Client: How does a binder grip a surface where greasy side chains and exposed strand edges lie among charged and polar groups? My target is the small subunit of nitrite reductase (NAD(P)H) from Gammaproteobacteria.

The target sequence is: MSTVKNWTDICNLGDLVDNSGVCALVNGEQVAIFKIKQRDETYYYAISNWDPIGKANVLYRGLIGSVADKTVVISPLFKQRYCLASGECLDDEQRQVNVFGVRVEGNKVQLALAS

The starting minibinder, of 94 residues, is: GIYRIKEITLNLIDGGWVTLPNQDYKRPNKFKIGNPEDYDENGEPLSPEEIERHRKILEENIPKEVTVKEAKKIAKKNGFEIKPIEVKEEKVIQ

Predicted complex (target, then binder):
């Protein structure tokens, strides 16, 4: 059985905040969506909003930065660093957060969701 | 008009960066029934006691205003080593 991903409109591009996260509720799950604009390049990331170490839905409010060429969000509760591209916690190899496909089409931000 | 700092980006010694977003800027969310942080991993409401505990921690760790001094303090607290003189600011007209 092949898994077909459907690109679903989540919000308008203007709803995003540069170098910051916004949160959407998608299929019962909170998804933190980030627009990263650095050095004349723009990248989009989407991860679960749930901080599995801090046990709270707070990642959308986290500080954004880079560590060894990885773009990370830092949990505001316990300062754990999660790679936005991979979901891996840089501070605990046994922890990770879910990562979602995200793209911009026209003026819409879309997530890749299972059909 | 009056300007508000949108964000501050600090350059790190290793060539990377860290950005402190303006916490006064209203953050959109598609969460219809309150703050995302008021719910657990299963989507159930947290107790009033848990909500208050999270609020206190967030207030302590998320700045109310974005200044270069505060951004440097927060970046160092999170383990970043900052170049002494390179700061980029973006401003939003209110």
């Amino acid at each position: 059985m092949s898994t077909v991903k459907n690109w679903t409109d989540i919000c308008n591009l203007g709803d995003l905040v540069d170098n910051s996260g916004v949160c959407a509720l998608v299929n019962g799950e909170q998804v933190a969506i980030f627009k990263i604009k650095q050095r004349d390049e723009t990248y989009y990331y989407a991860i679960s909003n749930w901080d599995p170490i801090g046990k709270a839905n707070v990642l959308y409010r986290g500080l954004i930065g880079s560590v060894a060429d990885k773009t990370v969000v830092i949990s505001p509760l316990f300062k754990q660093r999660y790679c936005l591209a991979s979901g891996e916690c840089l501070d605990d190899e046994q922890r990770q957060v879910n990562v979602f496909g995200v793209r911009v089409e026209g003026n819409k931000v879309q997530l890749a969701l299972a059909s | 008009g009056i300007y508000r700092i949108k964000e501050i980006t600090l350059n790190l010694i290793d060539g990377g960066w860290v950005t402190l977003p303006n916490q006064d800027y209203k953050r959109p969310n598609k969460f219809k029934i309150g703050n995302p942080e008021d719910y657990d991993e299963n989507g159930e409401p947290l107790s009033p006691e848990e909500i208050e505990r999270h609020r206190k921690i967030l207030e302590e760790n998320i700045p109310k205003e974005v200044t270069v001094k505060e951004a440097k303090k927060i970046a160092k607290k999170n383990g970043f080593e900052i170049k002494p003189i390179e700061v980029k600011e973006e401003k939003v007209i209110q």

Consultant: It has to cover nonpolar surface while finding partners for any polar groups it takes away from water. All structures and binding effects here are computed, and only experiments could confirm them. We compare each mutant with the template, meaning the best design so far.

Client: Binder Phe31, in a loop, rests against target Leu25 and Gln30. What does Phe31 to Ser do?

Consultant: It is predicted to be tolerated, with no real change, so the template stays. Serine gives up the ring's contacts but meets target Cys23, pairing backbone with backbone. Binder Ile33 takes over target Leu25 and Gln30, which may compensate.

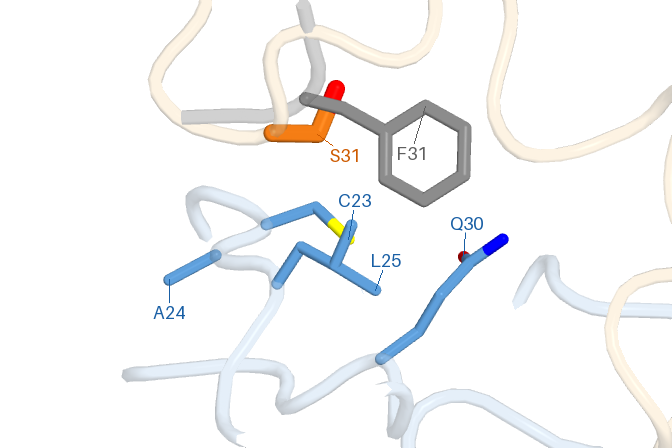
Phe31 to Ser, with the old side chain gray, the new one orange, and target Cys23, Leu25 and Gln30 blue. In every panel, a dashed line is a polar contact in that particular model; the description keeps to bonds found in a majority of the models.

Client: And Gln23 to Tyr? That binder loop residue has no lasting target contact.

Consultant: The prediction is neutral: tolerated, but not adopted. Tyrosine hydrogen-bonds to the backbone of target Arg61, while binder Arg27 loses its bond to the backbone of target Tyr60 and binder Asn29 leaves target Cys23. Gain and losses probably cancel.

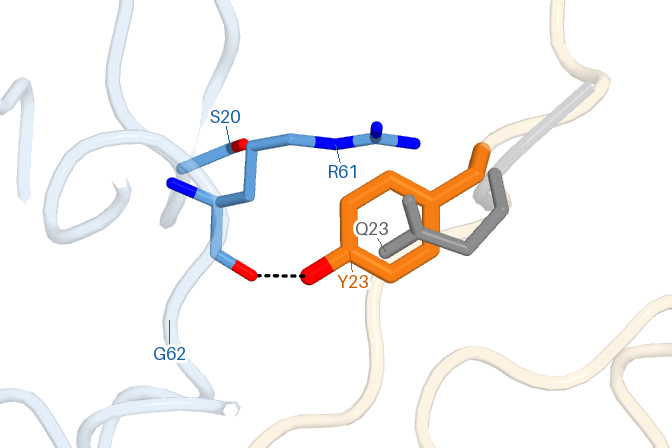
Gln23 to Tyr, near target Ser20, Arg61 and Gly62.

Client: Suppose we combine Thr19 to Trp, Pro36 to Tyr and His54 to Glu. The strand threonine touches target Asn19 and hydrogen-bonds to Gln38 and the Ile64 backbone. The loop proline lies against target Cys23 and Tyr60, and the helical histidine grazes target Lys55 and Ala56.

Consultant: Together they are predicted to be severely damaging. No reliable bound arrangement emerges, so there are no new contacts to interpret. The larger rings may crowd the interface, but no single substitution can be blamed.

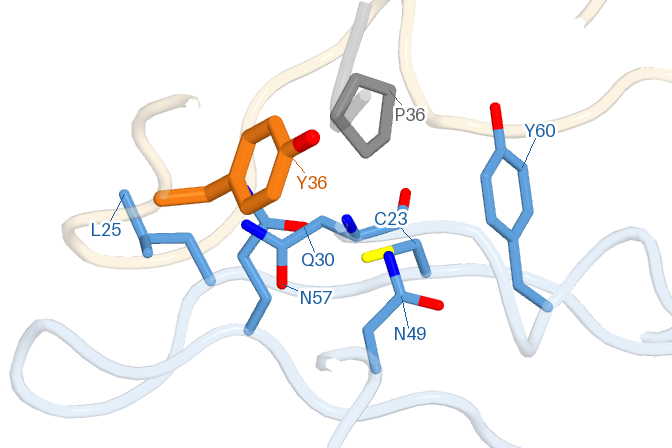
Pro36 to Tyr, overlaid on the template's pose, near target Cys23, Gln30 and Tyr60.

Client: What about Lys30 to Leu? This loop lysine touches target Cys11, Asp15 and Ala24, forms a salt bridge with Asp15, and pairs with the Cys23 backbone.

Consultant: That is predicted to be advantageous, and Leu30 enters the template. Leucine keeps the packing and adds target Val22, while the backbone bond to target Cys23 passes to binder Phe31. This largely nonpolar patch seems to value a branched hydrocarbon above a salt bridge.

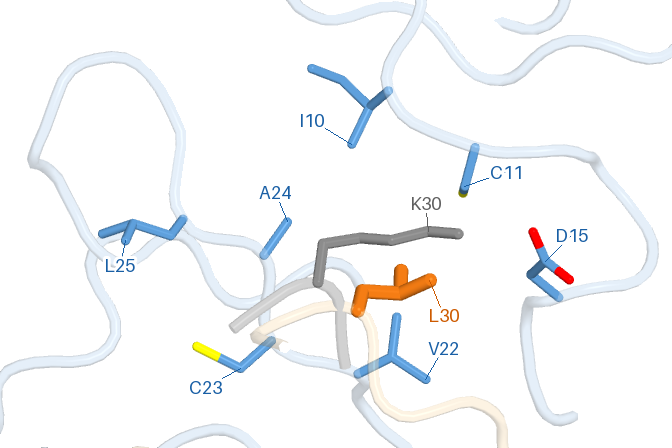
Lys30 to Leu, among target Cys11, Asp15, Val22 and Ala24.

Client: Binder Tyr39, also in a loop, bonds through its backbone to target Asn57. How does Tyr39 to Asn fare?

Consultant: It is predicted to be damaging, so tyrosine stays. The backbone bond survives, and the binder even gains hydrogen bonds to target Ser66 and Cys23. The contacts don't explain this result.

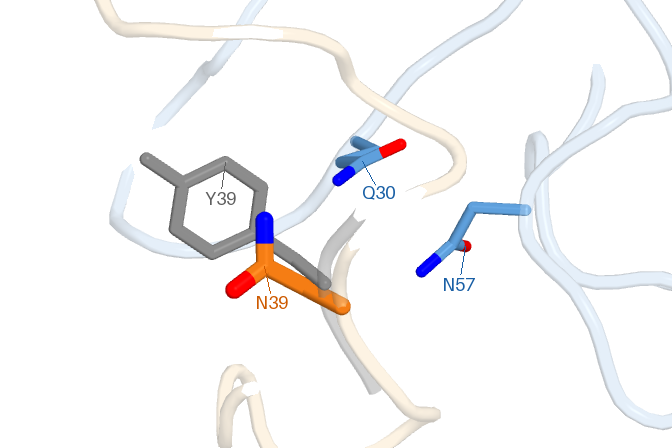
Tyr39 to Asn, beside target Gln30 and Asn57.

Client: Take Val18 to Leu, Leu20 to Tyr and Tyr39 to Ala together. Both strand residues touch target Leu63, the valine also meets target Gly65, and the tyrosine has that backbone bond.

Consultant: This mutant is predicted to be strongly damaging, and it cannot be placed on the target with confidence. Extra bulk on the strand might be responsible, as might losing binder Tyr39, but the effects can't be separated.

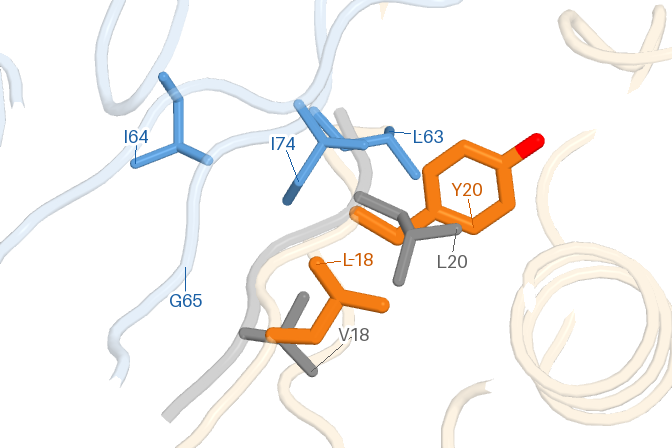
Val18 to Leu and Leu20 to Tyr, with target Leu63, Gly65 and Ile74.

Client: On that strand, binder Trp17 spreads over target Ile36, Gln38, Ile64, Gly65, Ser66 and Thr71. What happens with Trp17 to Arg?

Consultant: It is predicted to be tolerated, without benefit, and the template is unchanged. The ring's packing disappears, but backbone pairing with target Ser66 persists. That pairing, plus new contacts such as binder Val18 against target Ile74, may cushion the loss.

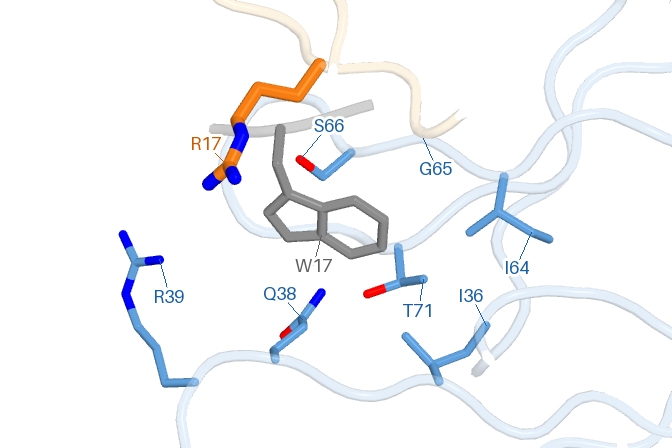
Trp17 to Arg, near target Gln38, Ile64, Gly65 and Ser66.

Client: Back at the binder ring lying on target Leu25 and Gln30, what about Phe31 to Tyr?

Consultant: Predictions put it level with the template, so it is tolerated but not kept. Tyrosine preserves those contacts and adds a hydrogen bond to target Gln30. That bond may merely replace one with water.

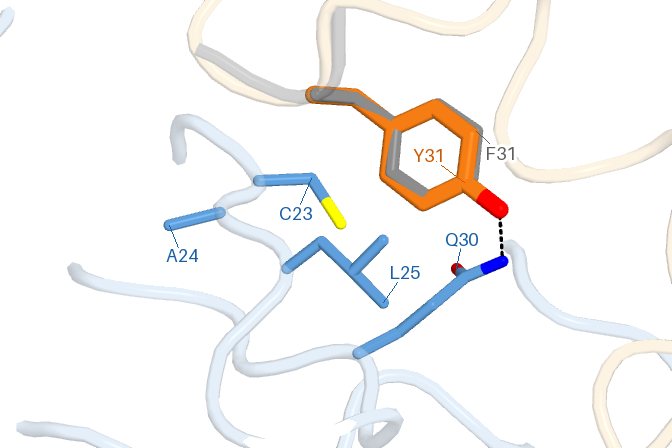
Phe31 to Tyr, with target Cys23, Leu25 and Gln30.

Client: In the template, binder loop residue Pro28 touches target Asp15. And Pro28 to Ile?

Consultant: This is predicted to be tolerated, making little difference, and proline remains. Isoleucine reaches target Val22 as well as Asp15, but binder Arg27 loses its bond to the backbone of target Gly21, plausibly an even trade.

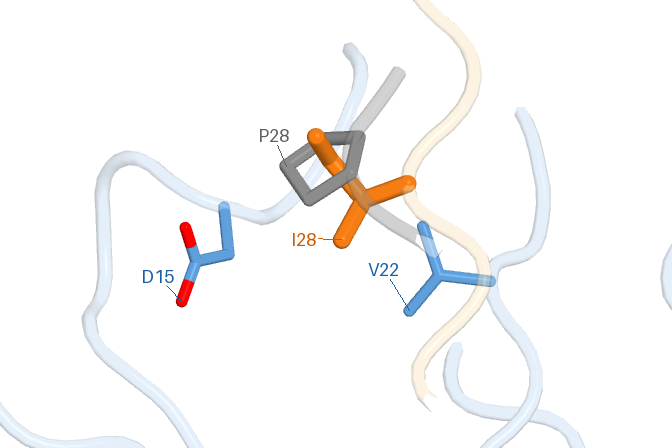
Pro28 to Ile, beside target Asp15 and Val22.

Client: Binder Glu37, in a loop, pairs with the backbone of target Asn57, hydrogen-bonds to Tyr60 and forms a salt bridge with Arg61. What does Glu37 to Asp do?

Consultant: The substitution is predicted to be damaging and is dropped. Of those interactions, aspartate retains only the salt bridge. Being a methylene shorter, it probably cannot reach all these partners at once, despite carrying the same charge.

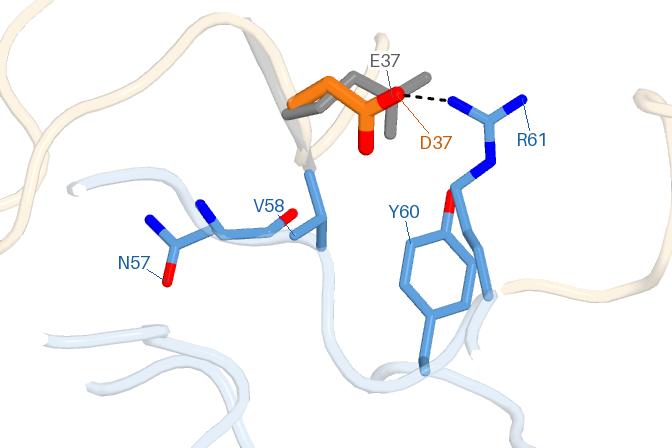
Glu37 to Asp, with target Asn57, Tyr60 and Arg61.

Client: How about Thr19 to Leu? The threonine still touches target Asn19 and bonds to Gln38 and the Ile64 backbone.

Consultant: Leucine is predicted to be advantageous and joins the template. It keeps the contact with target Asn19 and the backbone pairing, but loses the bond to target Gln38. No new contact explains the gain. Perhaps leucine is easier to withdraw from water, without the bulk of the earlier tryptophan.

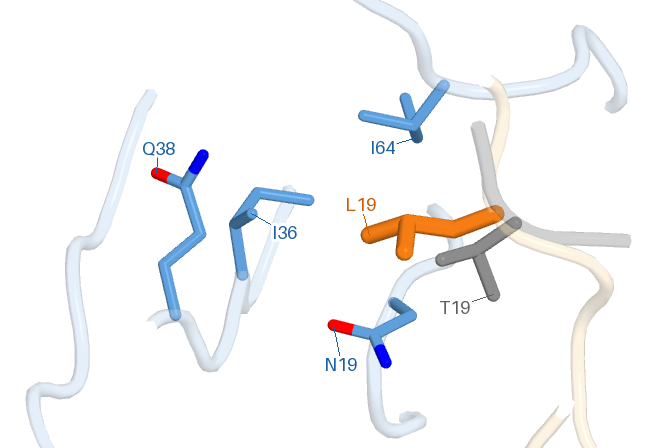
Thr19 to Leu, near target Asn19, Ile36, Gln38 and Ile64.

Client: Consider Pro21 to Lys, Asn78 to Phe and Pro84 to Ser. Binder Pro21, on a strand, skims target Asn19 and Leu63. The helical asparagine only brushes target Lys79, and binder Pro84, on another strand, makes no consistent contact.

Consultant: The combination is predicted to be advantageous, and all three carry forward. Binder Lys21 lies against target Asn19 and bonds to the Asp18 backbone. Binder Phe78 covers target Leu63, Ile74 and Lys79, while the serine stays unengaged. Covering that greasy patch is a plausible benefit, though no substitution is tested alone.

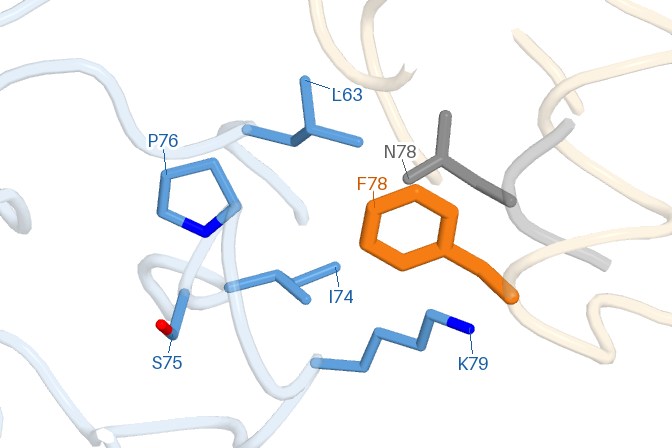
Asn78 to Phe, with target Leu63, Ile74 and Lys79.

Client: What of Trp17 to Ser, Lys21 to Leu and Phe78 to Gln? The tryptophan now lies along target Ile64, Gly65 and Ser66, and the others sit as you just described.

Consultant: That set is predicted to be damaging, so the template stands. Serine hydrogen-bonds to target Ser66 but lacks the ring's packing. Leucine keeps target Asn19 without the Asp18 bond, and glutamine hardly reaches the target. Reduced nonpolar coverage may contribute, but the blame can't be divided.

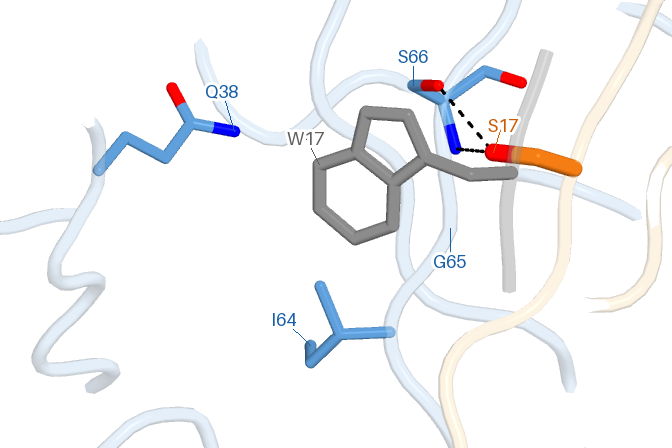
Trp17 to Ser, beside target Ile64, Gly65 and Ser66.

Client: Binder loop residue Ile62 rests on target Arg61 and Pro76. What follows from Ile62 to Arg?

Consultant: It is predicted to be tolerated, with no net shift, and isoleucine is retained. Arginine makes only glancing contact with target Arg61, while binder Pro63 replaces binder Leu20 against target Leu63. The isoleucine's packing appears dispensable.

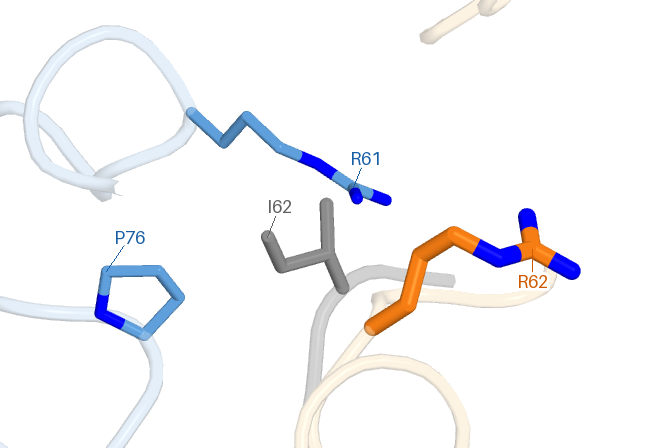
Ile62 to Arg, near target Arg61 and Pro76.

Client: And Trp17 to His, Pro36 to Tyr and Tyr39 to Arg? The tryptophan covers target Ile64 through Ser66, the proline meets target Cys23 and Tyr60, and the tyrosine's backbone bonds to target Asn57.

Consultant: The predicted effect is severely damaging. Histidine keeps target Gly65 and Ser66 but loses Ile64, and arginine preserves the backbone bond. The new tyrosine leaves target Cys23 and Tyr60 to lean on Gln30, and binder Phe31 loses its pairing with target Cys23. Pro36 to Tyr also featured in an earlier badly affected mutant, suggesting that proline shapes this loop, although it is never changed alone.

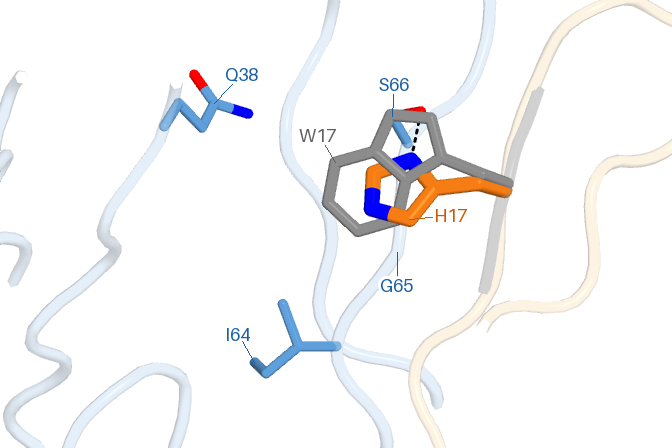
Trp17 to His, with target Gln38, Ile64, Gly65 and Ser66.

Client: What about Pro28 to Ser, His54 to Ala and Phe78 to Asn? The proline touches target Asp15, the histidine target Leu77, and the phenylalanine target Leu63, Ile74 and Lys79.

Consultant: This mutant is predicted to be damaging and is set aside. Serine shifts to target Tyr60, alanine loses steady contact, and asparagine keeps only target Lys79. Binder Glu37 also loses its pairing with target Asn57. Uncovering the greasy patch again fits the outcome, without being established as its cause.

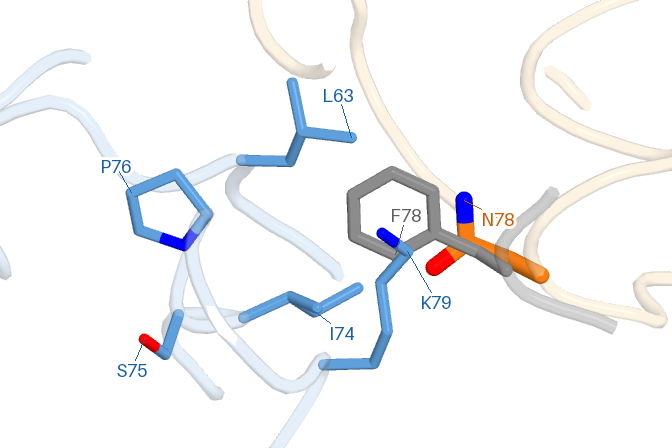
Phe78 to Asn, near target Leu63, Ile74 and Lys79.

Client: Which design comes out best overall?

Consultant: The one carrying Thr19 to Leu, Pro21 to Lys, Lys30 to Leu, Asn78 to Phe and Pro84 to Ser. Together these are predicted to be highly advantageous relative to the start, with a confidently modelled interface.

Its sequence is: GIYRIKEITLNLIDGGWVLLKNQDYKRPNLFKIGNPEDYDENGEPLSPEEIERHRKILEENIPKEVTVKEAKKIAKKFGFEIKSIEVKEEKVIQ

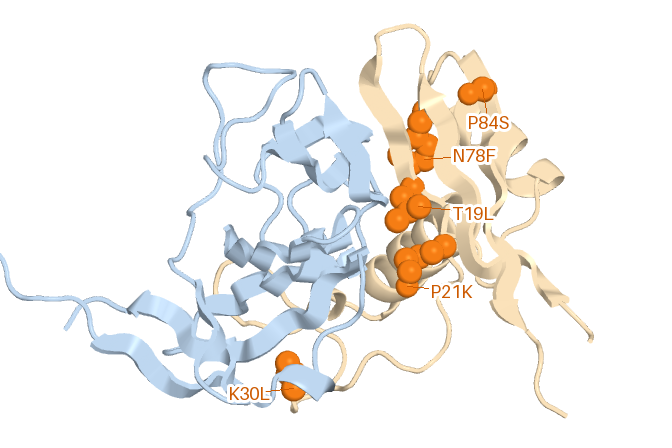
The final complex, with the target pale blue, the binder pale orange, and side chains that differ from the start as orange spheres.

Client: So what does this target want from a binder?

Consultant: The predictions favor backbone pairing supported by nonpolar side chains. Binder positions 17 and 19 pair with target Ser66 and Ile64, and binder position 31 with target Cys23. Leucine suits binder position 19, and also position 30, where it faces target Cys11, Val22 and Ala24. Binder position 37 prefers glutamate, apparently for its reach to target Tyr60 and Arg61. Binder Phe78 over target Leu63 and Ile74, binder Lys21 by target Asp18, and binder Pro36 against target Cys23 and Tyr60 are favored too, though only on evidence from combined substitutions.

On the binder, positions 17, 23, 28, 31 and 62 accept the single substitutions tried, but extra hydrogen bonds there bring no clear predicted gain. The predictions argue against shortening Glu37 or replacing Tyr39 and, less certainly, against polar amides at position 78 or large aromatic rings at positions 19, 20 and 36.